# Mutating a minibinder against an HD domain-containing protein

The target is an HD domain-containing protein, possibly just one domain of it.

Target sequence: MKTDKIRKIEQYAMKKMTQASVHNYMHVSRVRNWALKIAKRERFNDLEIVEAAALLHDIGRSSVQMDNMHGKIGAKMASEYLEKNNFFDEQKIKEIAYAIRNHNSNRKVEGRLPAILRDADMMDLFGAVGIMRCIAWRGSSPEYDSKNIKGETWGAKPSYFDKEIAEGRGTGEYIVDHLNFQISCYDNLNTETAKMFAKPLVEYMKNYILRLECEVVD

Starting binder, 69 residues: SEYSLEDQMDMAEDRMEYLMGALAKVQGLLHTEEGKNSPALKELKAEIREQMRETAKLKVALDEALKAQ

Backbone model:
């Protein structure tokens, strides 16, 4: 059951997302659910700061341009909101803001809250949700290479994709390549709990690709 | 003006996300003859390479600054 402060935080997060970004709030809601599941299994006791961090993690995107610091802006917006309403003490607000600032980066971070938030955010890359998000993200790309349905990226590790991105090739030519990229992100999960939850979702994605291969191979 | 290393890293990561989003919208064109010859798309790829180099340099600098503490 949600506390009154969590209900207000959720309403604030929903309001900060635009009407055109109802998909953005759906992502936030799923990430909140994953964060709570992971935190419970990791025995992180302060579930309120977990839920607050997850609900607020993307608010920096509500008014930003390419040159803005979305993580820093979102962390500042969250801190100001939480302070104004006295929802948490100063130390907890700093922990929430730190997790938000660093949730979508490769920077080295310390603490369990940032690790939980990063894993929860990454959970949205997996499973059926992950497939739908992949197709929406890469909707202008061809689906697969008819000569190699699973793609050269099949089974590739994050380091392969890091190199391809550094060379300006993105995650690959085909939608399937981006799906293989999302699968590879399993290796970047921080908690054993997230790995446990993600494993069947990743297997579903692999089976989706294998099914595609069966359907289109002559 | 002078931004902290953390702020510079935030800016670099946001720019990388923007560039990757722009690439995703046009990635299918990069594999066509029109796309392969497009100066605008060649420039986008070059911007991504440059941003990756800058981000990597910033990460090294940030890690070294943390060790010095």
């Amino acid at each position: 059951m949600k506390t009154d402060k969590i209900r207000k935080i959720e309403q604030y997060a929903m309001k900060k997302m635009t009407q055109a970004s109802v998909h953005n709030y759906m992502h936030v809601s799923r990430v909140r659910n994953w964060a709570l599941k992971i935190a419970k299994r990791e025995r992180f006791n302060d579930l309120e700061i977990v839920e607050a961090a997850a609900l607020l993690h993307d608010i920096g995107r509500s008014s930003v341009q390419m040159d803005n610091m979305h993580g820093k802006i979102g962390a500042k917006m969250a801190s100001e909101y939480l302070e104004k309403n006295n929802f948490f003490d100063e130390q907890k607000i700093k922990e929430i803001a730190y997790a938000i600032r660093n949730h979508n980066s490769n920077r080295k971070v310390e603490g369990r809250l940032p690790a939980i938030l990063r894993d929860a955010d990454m959970m949205d890359l997996f499973g059926a949700v992950g497939i739908m998000r992949c197709i929406a993200w890469r909707g202008s790309s061809p689906e697969y290479d008819s000569k190699n349905i699973k793609g050269e990226t099949w089974g590739a590790k994050p380091s392969y994709f890091d190199k391809e991105i550094a060379e300006g090739r993105g995650t690959g030519e085909y939608i399937v390549d981006h799906l293989n990229f999302q699968i590879s992100c399993y290796d970047n999960l921080n908690t054993e709990t997230a790995k446990m939850f993600a494993k069947p979702l990743v297997e579903y994605m692999k089976n989706y690709i294998l099914r595609l291969e069966c359907e289109v191979v002559d | 003006s002078e931004y902290s290393l953390e702020d510079q890293m935030d800016m670099a990561e946001d720019r990388m996300e923007y560039l990757m989003g722009a690439l995703a919208k046009v990635q299918g064109l990069l594999h066509t003859e029109e796309g392969k010859n497009s100066p605008a798309l060649k420039e986008l790829k070059a911007e991504i390479r440059e941003q990756m180099r800058e981000t990597a340099k910033l990460k090294v600098a940030l890690d070294e600054a943390l060790k010095a503490q």

The target's site spans helices and loops. Basic Arg61, Lys72, Arg101 and Arg107 join Met69 in one part, while another includes Trp137, Arg138 and the stretch from Ile165 to Glu173. The binder faces it with two helices.

All structures and binding outcomes here are computed predictions, with no experimental measurements behind them. Each variant is made from, and compared with, the best design so far, called the template.

## Variant 1: Arg15Lys/Gly21Asp/Gln27Lys

Problem: Is Arg15Lys/Gly21Asp/Gln27Lys predicted to help or hurt binding?

Solution: It hurts greatly, and the template stays. In binder helix 1, Arg15 has no stable contact and Gly21 grazes target Trp137. Gln27 rests against target Arg138 and hydrogen-bonds to the backbone of Arg169 and Gly172. Lysine may be repelled by those arginines, but the variant cannot be placed reliably and no mutation is isolated.

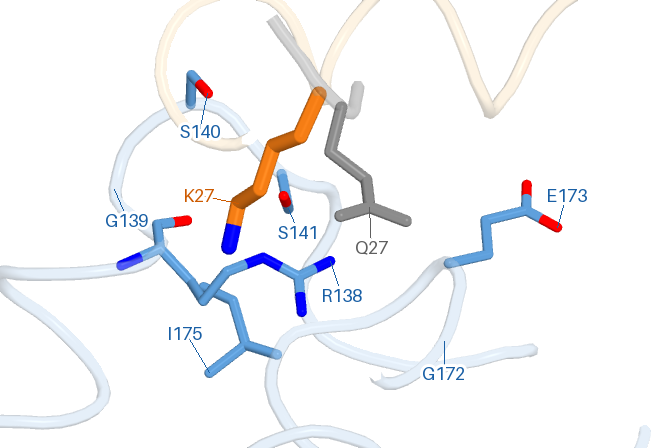
Gln27Lys overlaid on the template's pose near target Arg138, Gly172 and Glu173, with the old side chain gray, the new one orange and target residues blue. Dashes in these pictures mark polar contacts in a single prediction; the text goes by what most predictions agree on, which may be fewer bonds.

## Variant 2: Gly21Asp/Leu66Met

Problem: In the model, does Gly21Asp/Leu66Met tighten or loosen the complex?

Solution: Neither, so the mutations are dropped. Binder Asp21 meets target Trp137 more fully than glycine does, and Met66 in helix 2 brushes target Lys108, where leucine has no lasting partner. Extra contact need not improve a design.

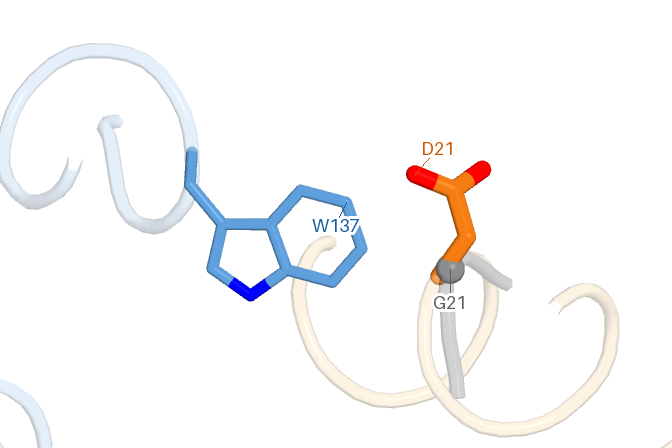
Gly21Asp beside target Trp137.

## Variant 3: Lys25Gln/Ile48Leu/Arg49Tyr

Problem: Does Lys25Gln/Ile48Leu/Arg49Tyr reduce predicted affinity?

Solution: Yes, and the template stays. Binder Lys25 makes a backbone hydrogen bond to target Ser140, Ile48 skims target Ile165, and Arg49 hydrogen-bonds to the backbone of target Glu167. A rigid tyrosine may fail to reproduce that last bond, though the variant's pose is uncertain.

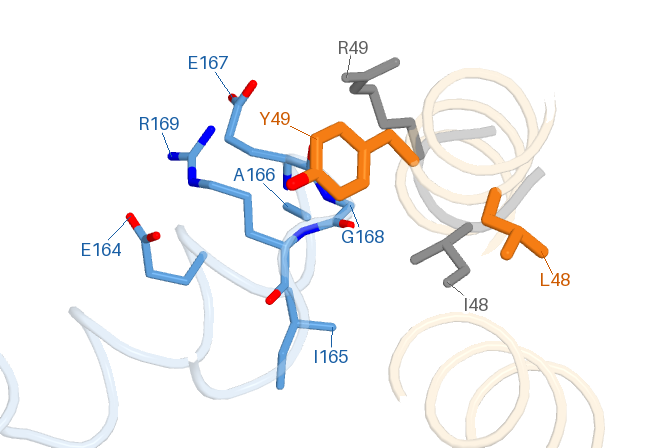
Arg49Tyr and Ile48Leu overlaid on the template's pose beside target Glu164 through Arg169.

## Variant 4: Glu17Asp/Gln27Phe

Problem: Is predicted binding worse or better with Glu17Asp/Gln27Phe?

Solution: Far worse, so neither is kept. Binder Glu17 forms a salt bridge with target Arg61, which the shorter aspartate may struggle to reach. Phenylalanine cannot replace Gln27's hydrogen bonds to the target backbone. Either could matter, and no dependable pose emerges.

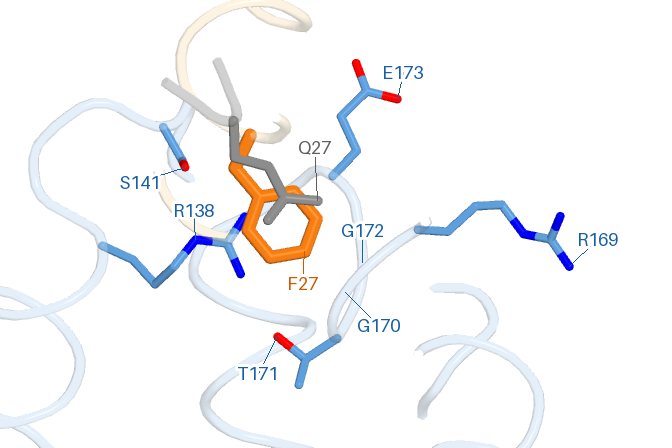
Gln27Phe overlaid on the template's pose near target Arg138, Arg169 and Gly172.

## Variant 5: Val26Gly/Gln27Glu

Problem: What happens to predicted affinity when Val26Gly/Gln27Glu is introduced?

Solution: It falls sharply, and the template stays. Binder Val26 only brushes target Ser140, but glycine may destabilize helix 1. Glutamate keeps Gln27's shape while losing the amide that can donate hydrogen bonds to the target loop. With the pose unresolved, both explanations are inferences.

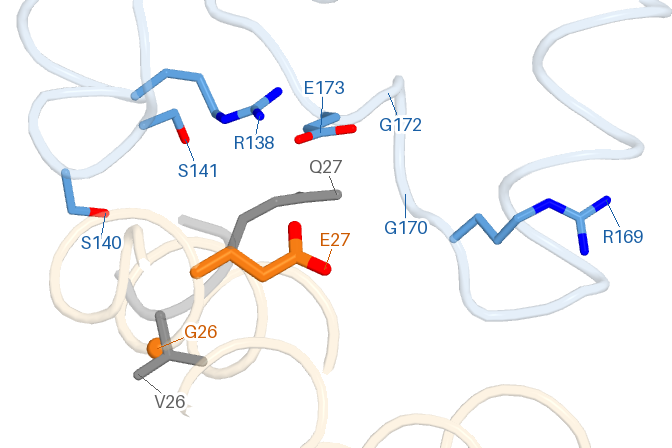
Gln27Glu and Val26Gly overlaid on the template's pose near target Ser140, Arg169 and Gly172.

## Variant 6: Asp10Phe/Val26Leu

Problem: Does Asp10Phe/Val26Leu help or hurt modelled binding?

Solution: It hurts badly and is discarded. Binder Asp10 lies against target Met69 and forms salt bridges with Arg101 and Arg107. Replacing its charge with a bulky ring seems a likelier cause than changing peripheral Val26, although no trustworthy pose confirms this.

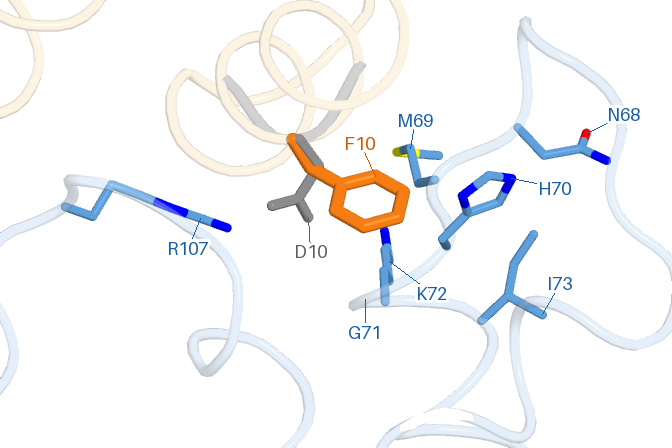
Asp10Phe overlaid on the template's pose near target Met69, His70 and Arg107.

## Variant 7: Asp10Ile/Lys25Ser

Problem: Does Asp10Ile/Lys25Ser tighten or loosen the computed complex?

Solution: It loosens it greatly, so the template stays. The pose is uncertain, but serine could in principle keep binder Lys25's backbone bond to target Ser140. Isoleucine cannot pair with the target's arginines, again suggesting that binder position 10 needs its charge.

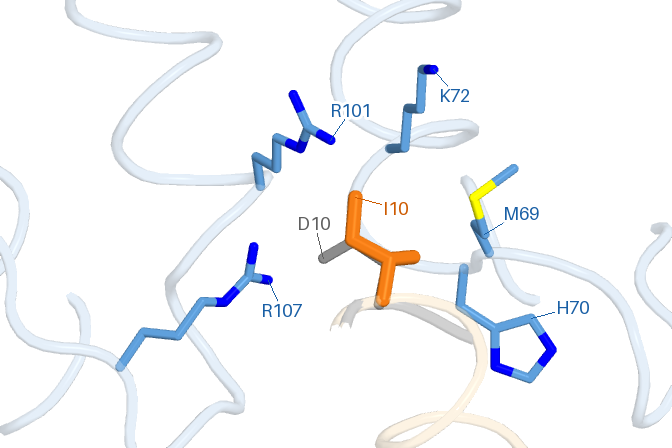
Asp10Ile overlaid on the template's pose near target Met69, Arg101 and Arg107.

## Variant 8: Asp7Val/Leu23Arg/Ala24Thr

Problem: Is Asp7Val/Leu23Arg/Ala24Thr expected to reduce affinity?

Solution: Yes, severely, and none is kept. Valine cannot form binder Asp7's salt bridges with target Lys72 and Arg101. Arginine adds positive charge where Leu23 grazes target Arg169, and threonine adds bulk where Ala24 meets target Trp137. Without a reliable pose, all three remain suspects.

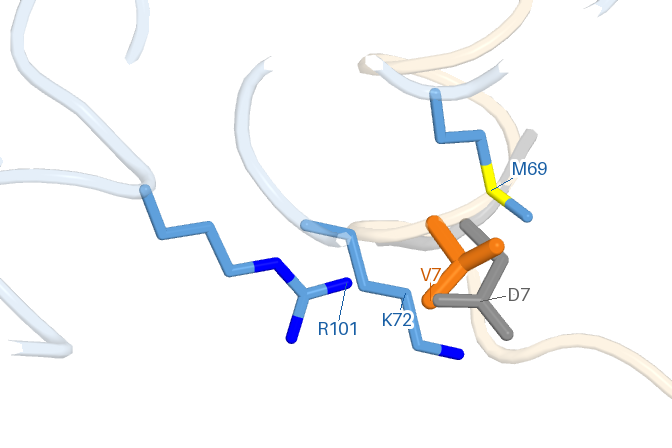
Asp7Val overlaid on the template's pose near target Met69, Lys72 and Arg101.

## Variant 9: Tyr18Gly/Ile48Ser

Problem: Is modelled binding worse or better with Tyr18Gly/Ile48Ser?

Solution: Much worse, and the template stays. Contacts do not explain this: binder Tyr18 has no consistent partner, Ile48 only skims target Ile165 and Gly168, and the new pose is unresolved. Removing two large side chains may undermine the binder's own fold.

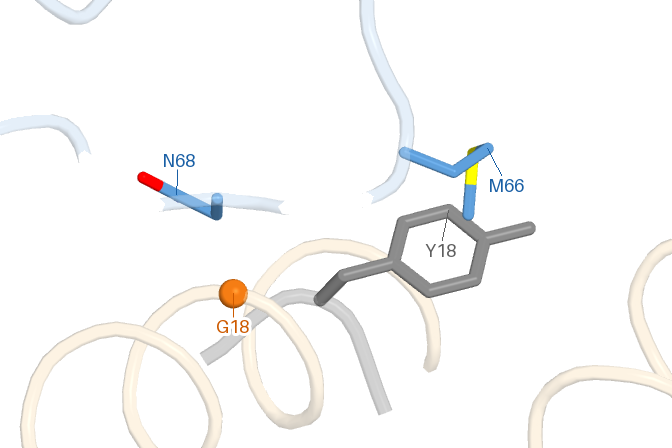
Tyr18Gly with target Met66 and Asn68.

## Variant 10: Asp7Glu/Met11Leu/Gly21Thr

Problem: What does Asp7Glu/Met11Leu/Gly21Thr do to computed affinity?

Solution: Affinity falls, so the variant is dropped. Binder Asp7 and Met11 both lean on target Met69, and Gly21 sits by target Trp137. Glutamate and leucine preserve charge and hydrophobicity respectively, so shape may matter, or threonine may be the cause. The uncertain pose leaves this open.

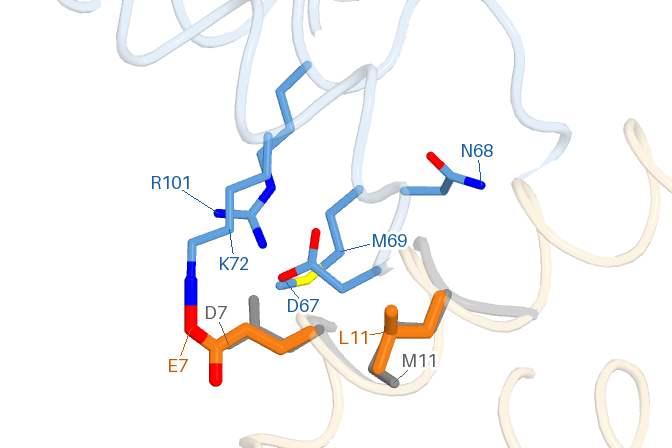
Asp7Glu and Met11Leu near target Met69, Lys72 and Arg101.

## Variant 11: Gly21Asp/Gln27Asn/Glu33Pro

Problem: Does Gly21Asp/Gln27Asn/Glu33Pro help or hurt predicted binding?

Solution: It helps greatly, and this variant becomes the template. Binder Asn27 gives up glutamine's bonds to the target backbone and merely brushes Glu173. Asp21, like glycine, grazes target Trp137, and loop position 33 stays off the interface.

Elsewhere, binder Met16, Leu23 and Ala24 settle against target Ile165, Arg169 and Arg138, respectively. Binder Glu6, Asp14 and Ala24 lose, in turn, a salt bridge to target Arg101 and packing against Met69 and Trp137. The shorter amide may let helix 1 seat better, and proline may stiffen the loop, but no single mutation can take the credit.

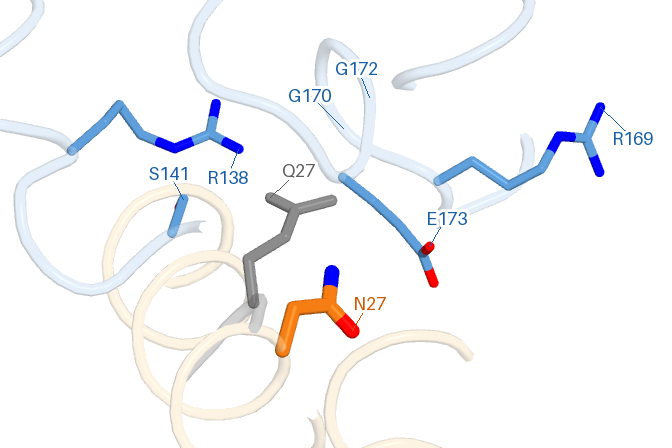
Gln27Asn near target Arg138, Gly172 and Glu173.

## Variant 12: Lys45Arg/Ala56Arg

Problem: In the model, does Lys45Arg/Ala56Arg tighten or loosen the complex?

Solution: It loosens it greatly, so variant 11 remains the template. Binder position 45 has no stable contact before or after, and Arg56 rests on target Ala166 as alanine does. Binder Asp10 loses its packing against target Met69, while Arg49 moves clear of like-charged target Arg169. These changes hardly explain so large a drop.

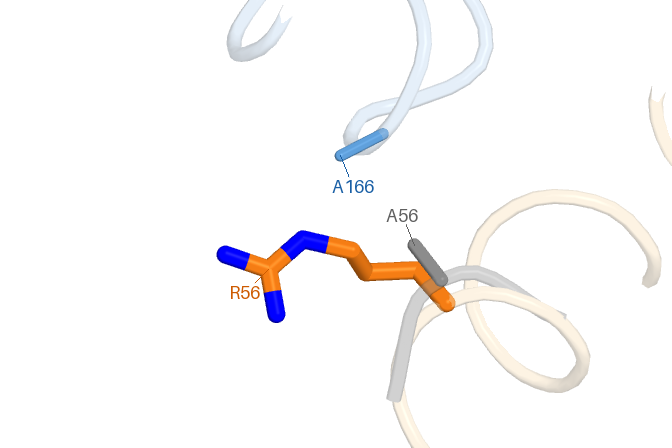
Ala56Arg beside target Ala166.

## Variant 13: Asp10Glu/Asp21His/Asn27His

Problem: Does Asp10Glu/Asp21His/Asn27His reduce computed affinity?

Solution: Yes, steeply, and none is kept. The binder shifts: Glu10 lacks aspartate's salt bridges, and Glu13 loses target Ser105 and Arg107. Binder His21 grazes target Ser21 instead of Trp137, and His27 finds no lasting partner. Charge alone may not suffice at position 10, though the bulkier histidines could also drive the shift.

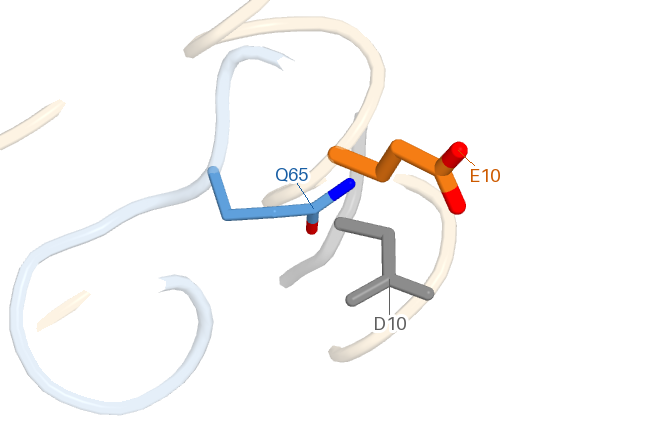
Asp10Glu near target Gln65, with the old binder overlaid on the new pose.

## Variant 14: Ala24Asn/Met52Asn

Problem: Is binding expected to be worse or better with Ala24Asn/Met52Asn?

Solution: Far worse, and the template stays. Binder Ala24 nestles against target Arg138, and Met52 against target Ile165 and Gly168. Asparagine may be too large for the first spot and too polar for the second, though the variant cannot be placed reliably.

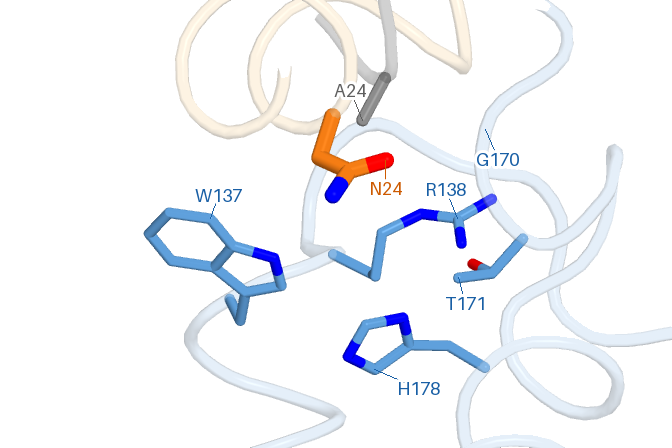
Ala24Asn near target Trp137, Arg138 and Gly170.

## Variant 15: Tyr3Leu/Glu47Thr

Problem: What happens to predicted affinity with Tyr3Leu/Glu47Thr?

Solution: It rises, and both mutations join the template. Binder Tyr3, in a loop, hydrogen-bonds to target Asp67 and lies against Met69, whereas leucine only brushes Met69. Binder Met11 now contacts target Asp67, Arg15 forms a salt bridge with it, and Tyr18 meets target Met66. Removing the tyrosine may free this target loop to engage helix 1. Position 47 stays off the interface, but an indirect contribution is possible.

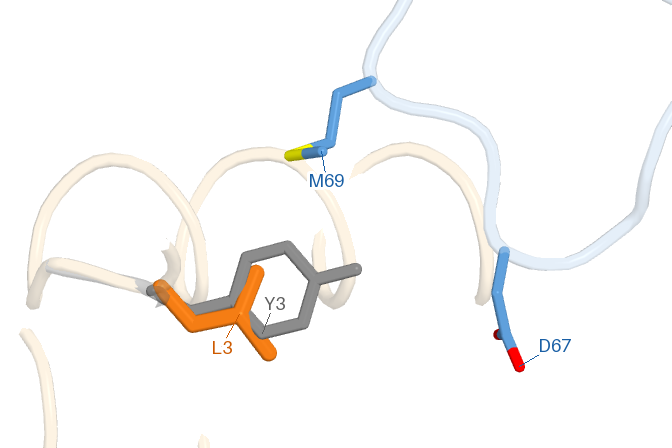
Tyr3Leu beside target Asp67 and Met69.

## Variant 16: Asp7Gln/Arg49Asp/Arg53Lys

Problem: Is Asp7Gln/Arg49Asp/Arg53Lys predicted to help or hurt binding?

Solution: It hurts greatly, and the template stays. Glutamine removes the charge that binder Asp7 offers target Lys72 and Arg101. Binder Arg49 and Arg53 hydrogen-bond to the backbone of target Gly168 and Glu167, respectively. Disturbing these contacts may outweigh any relief of repulsion between Arg49 and target Arg169, but the pose is uncertain.

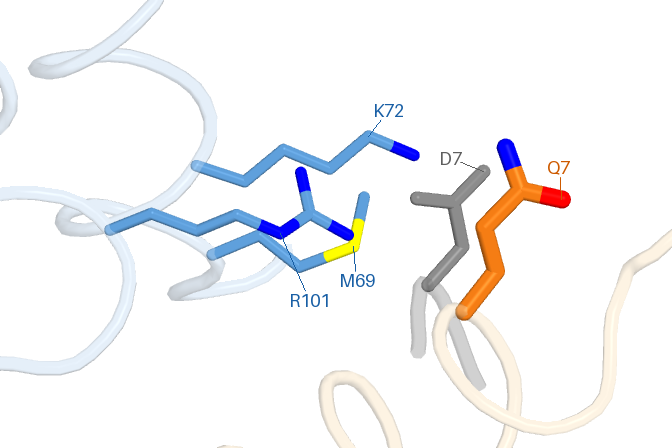
Asp7Gln near target Met69, Lys72 and Arg101.

## What this target wants

The best design is variant 15, carrying Tyr3Leu/Gly21Asp/Gln27Asn/Glu33Pro/Glu47Thr. It is predicted to bind far better than the start, through a confidently modelled interface.

Final sequence: SELSLEDQMDMAEDRMEYLMDALAKVNGLLHTPEGKNSPALKELKATIREQMRETAKLKVALDEALKAQ

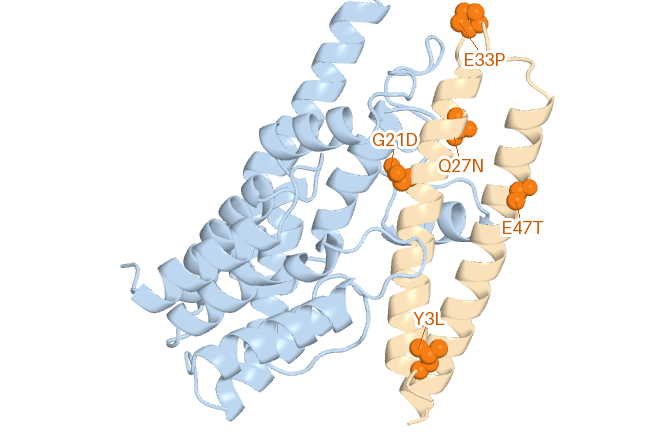
The final complex, with the target pale blue, the binder pale orange and side chains that differ from the start as orange spheres.

The predictions favor an acidic face on binder helix 1. Asp7, Asp10 and Glu17 pair with the target's lysine and arginines, while Asp14 hydrogen-bonds to target His70. Binder Met11, Arg15 and Tyr18 hold the target loop around Met66 and Asp67.

They also favor hydrophobic Met16, Met20 and Met52 around target Ile165, Leu23 against target Arg169, and small alanines at binder positions 24 and 56. Binder Asp21 and His31 hydrogen-bond to target Trp137 and Glu173, and Arg49 and Arg53 reach the target backbone. At binder position 27, a neutral amide appears to fit best.

Because mutations come in groups, these preferences are inferences. The predictions argue against neutralizing or resizing the binder's salt-bridging acids, putting charge or a ring at position 27, enlarging the interface alanines, and swapping hydrophobic helix residues for glycine or small polar ones.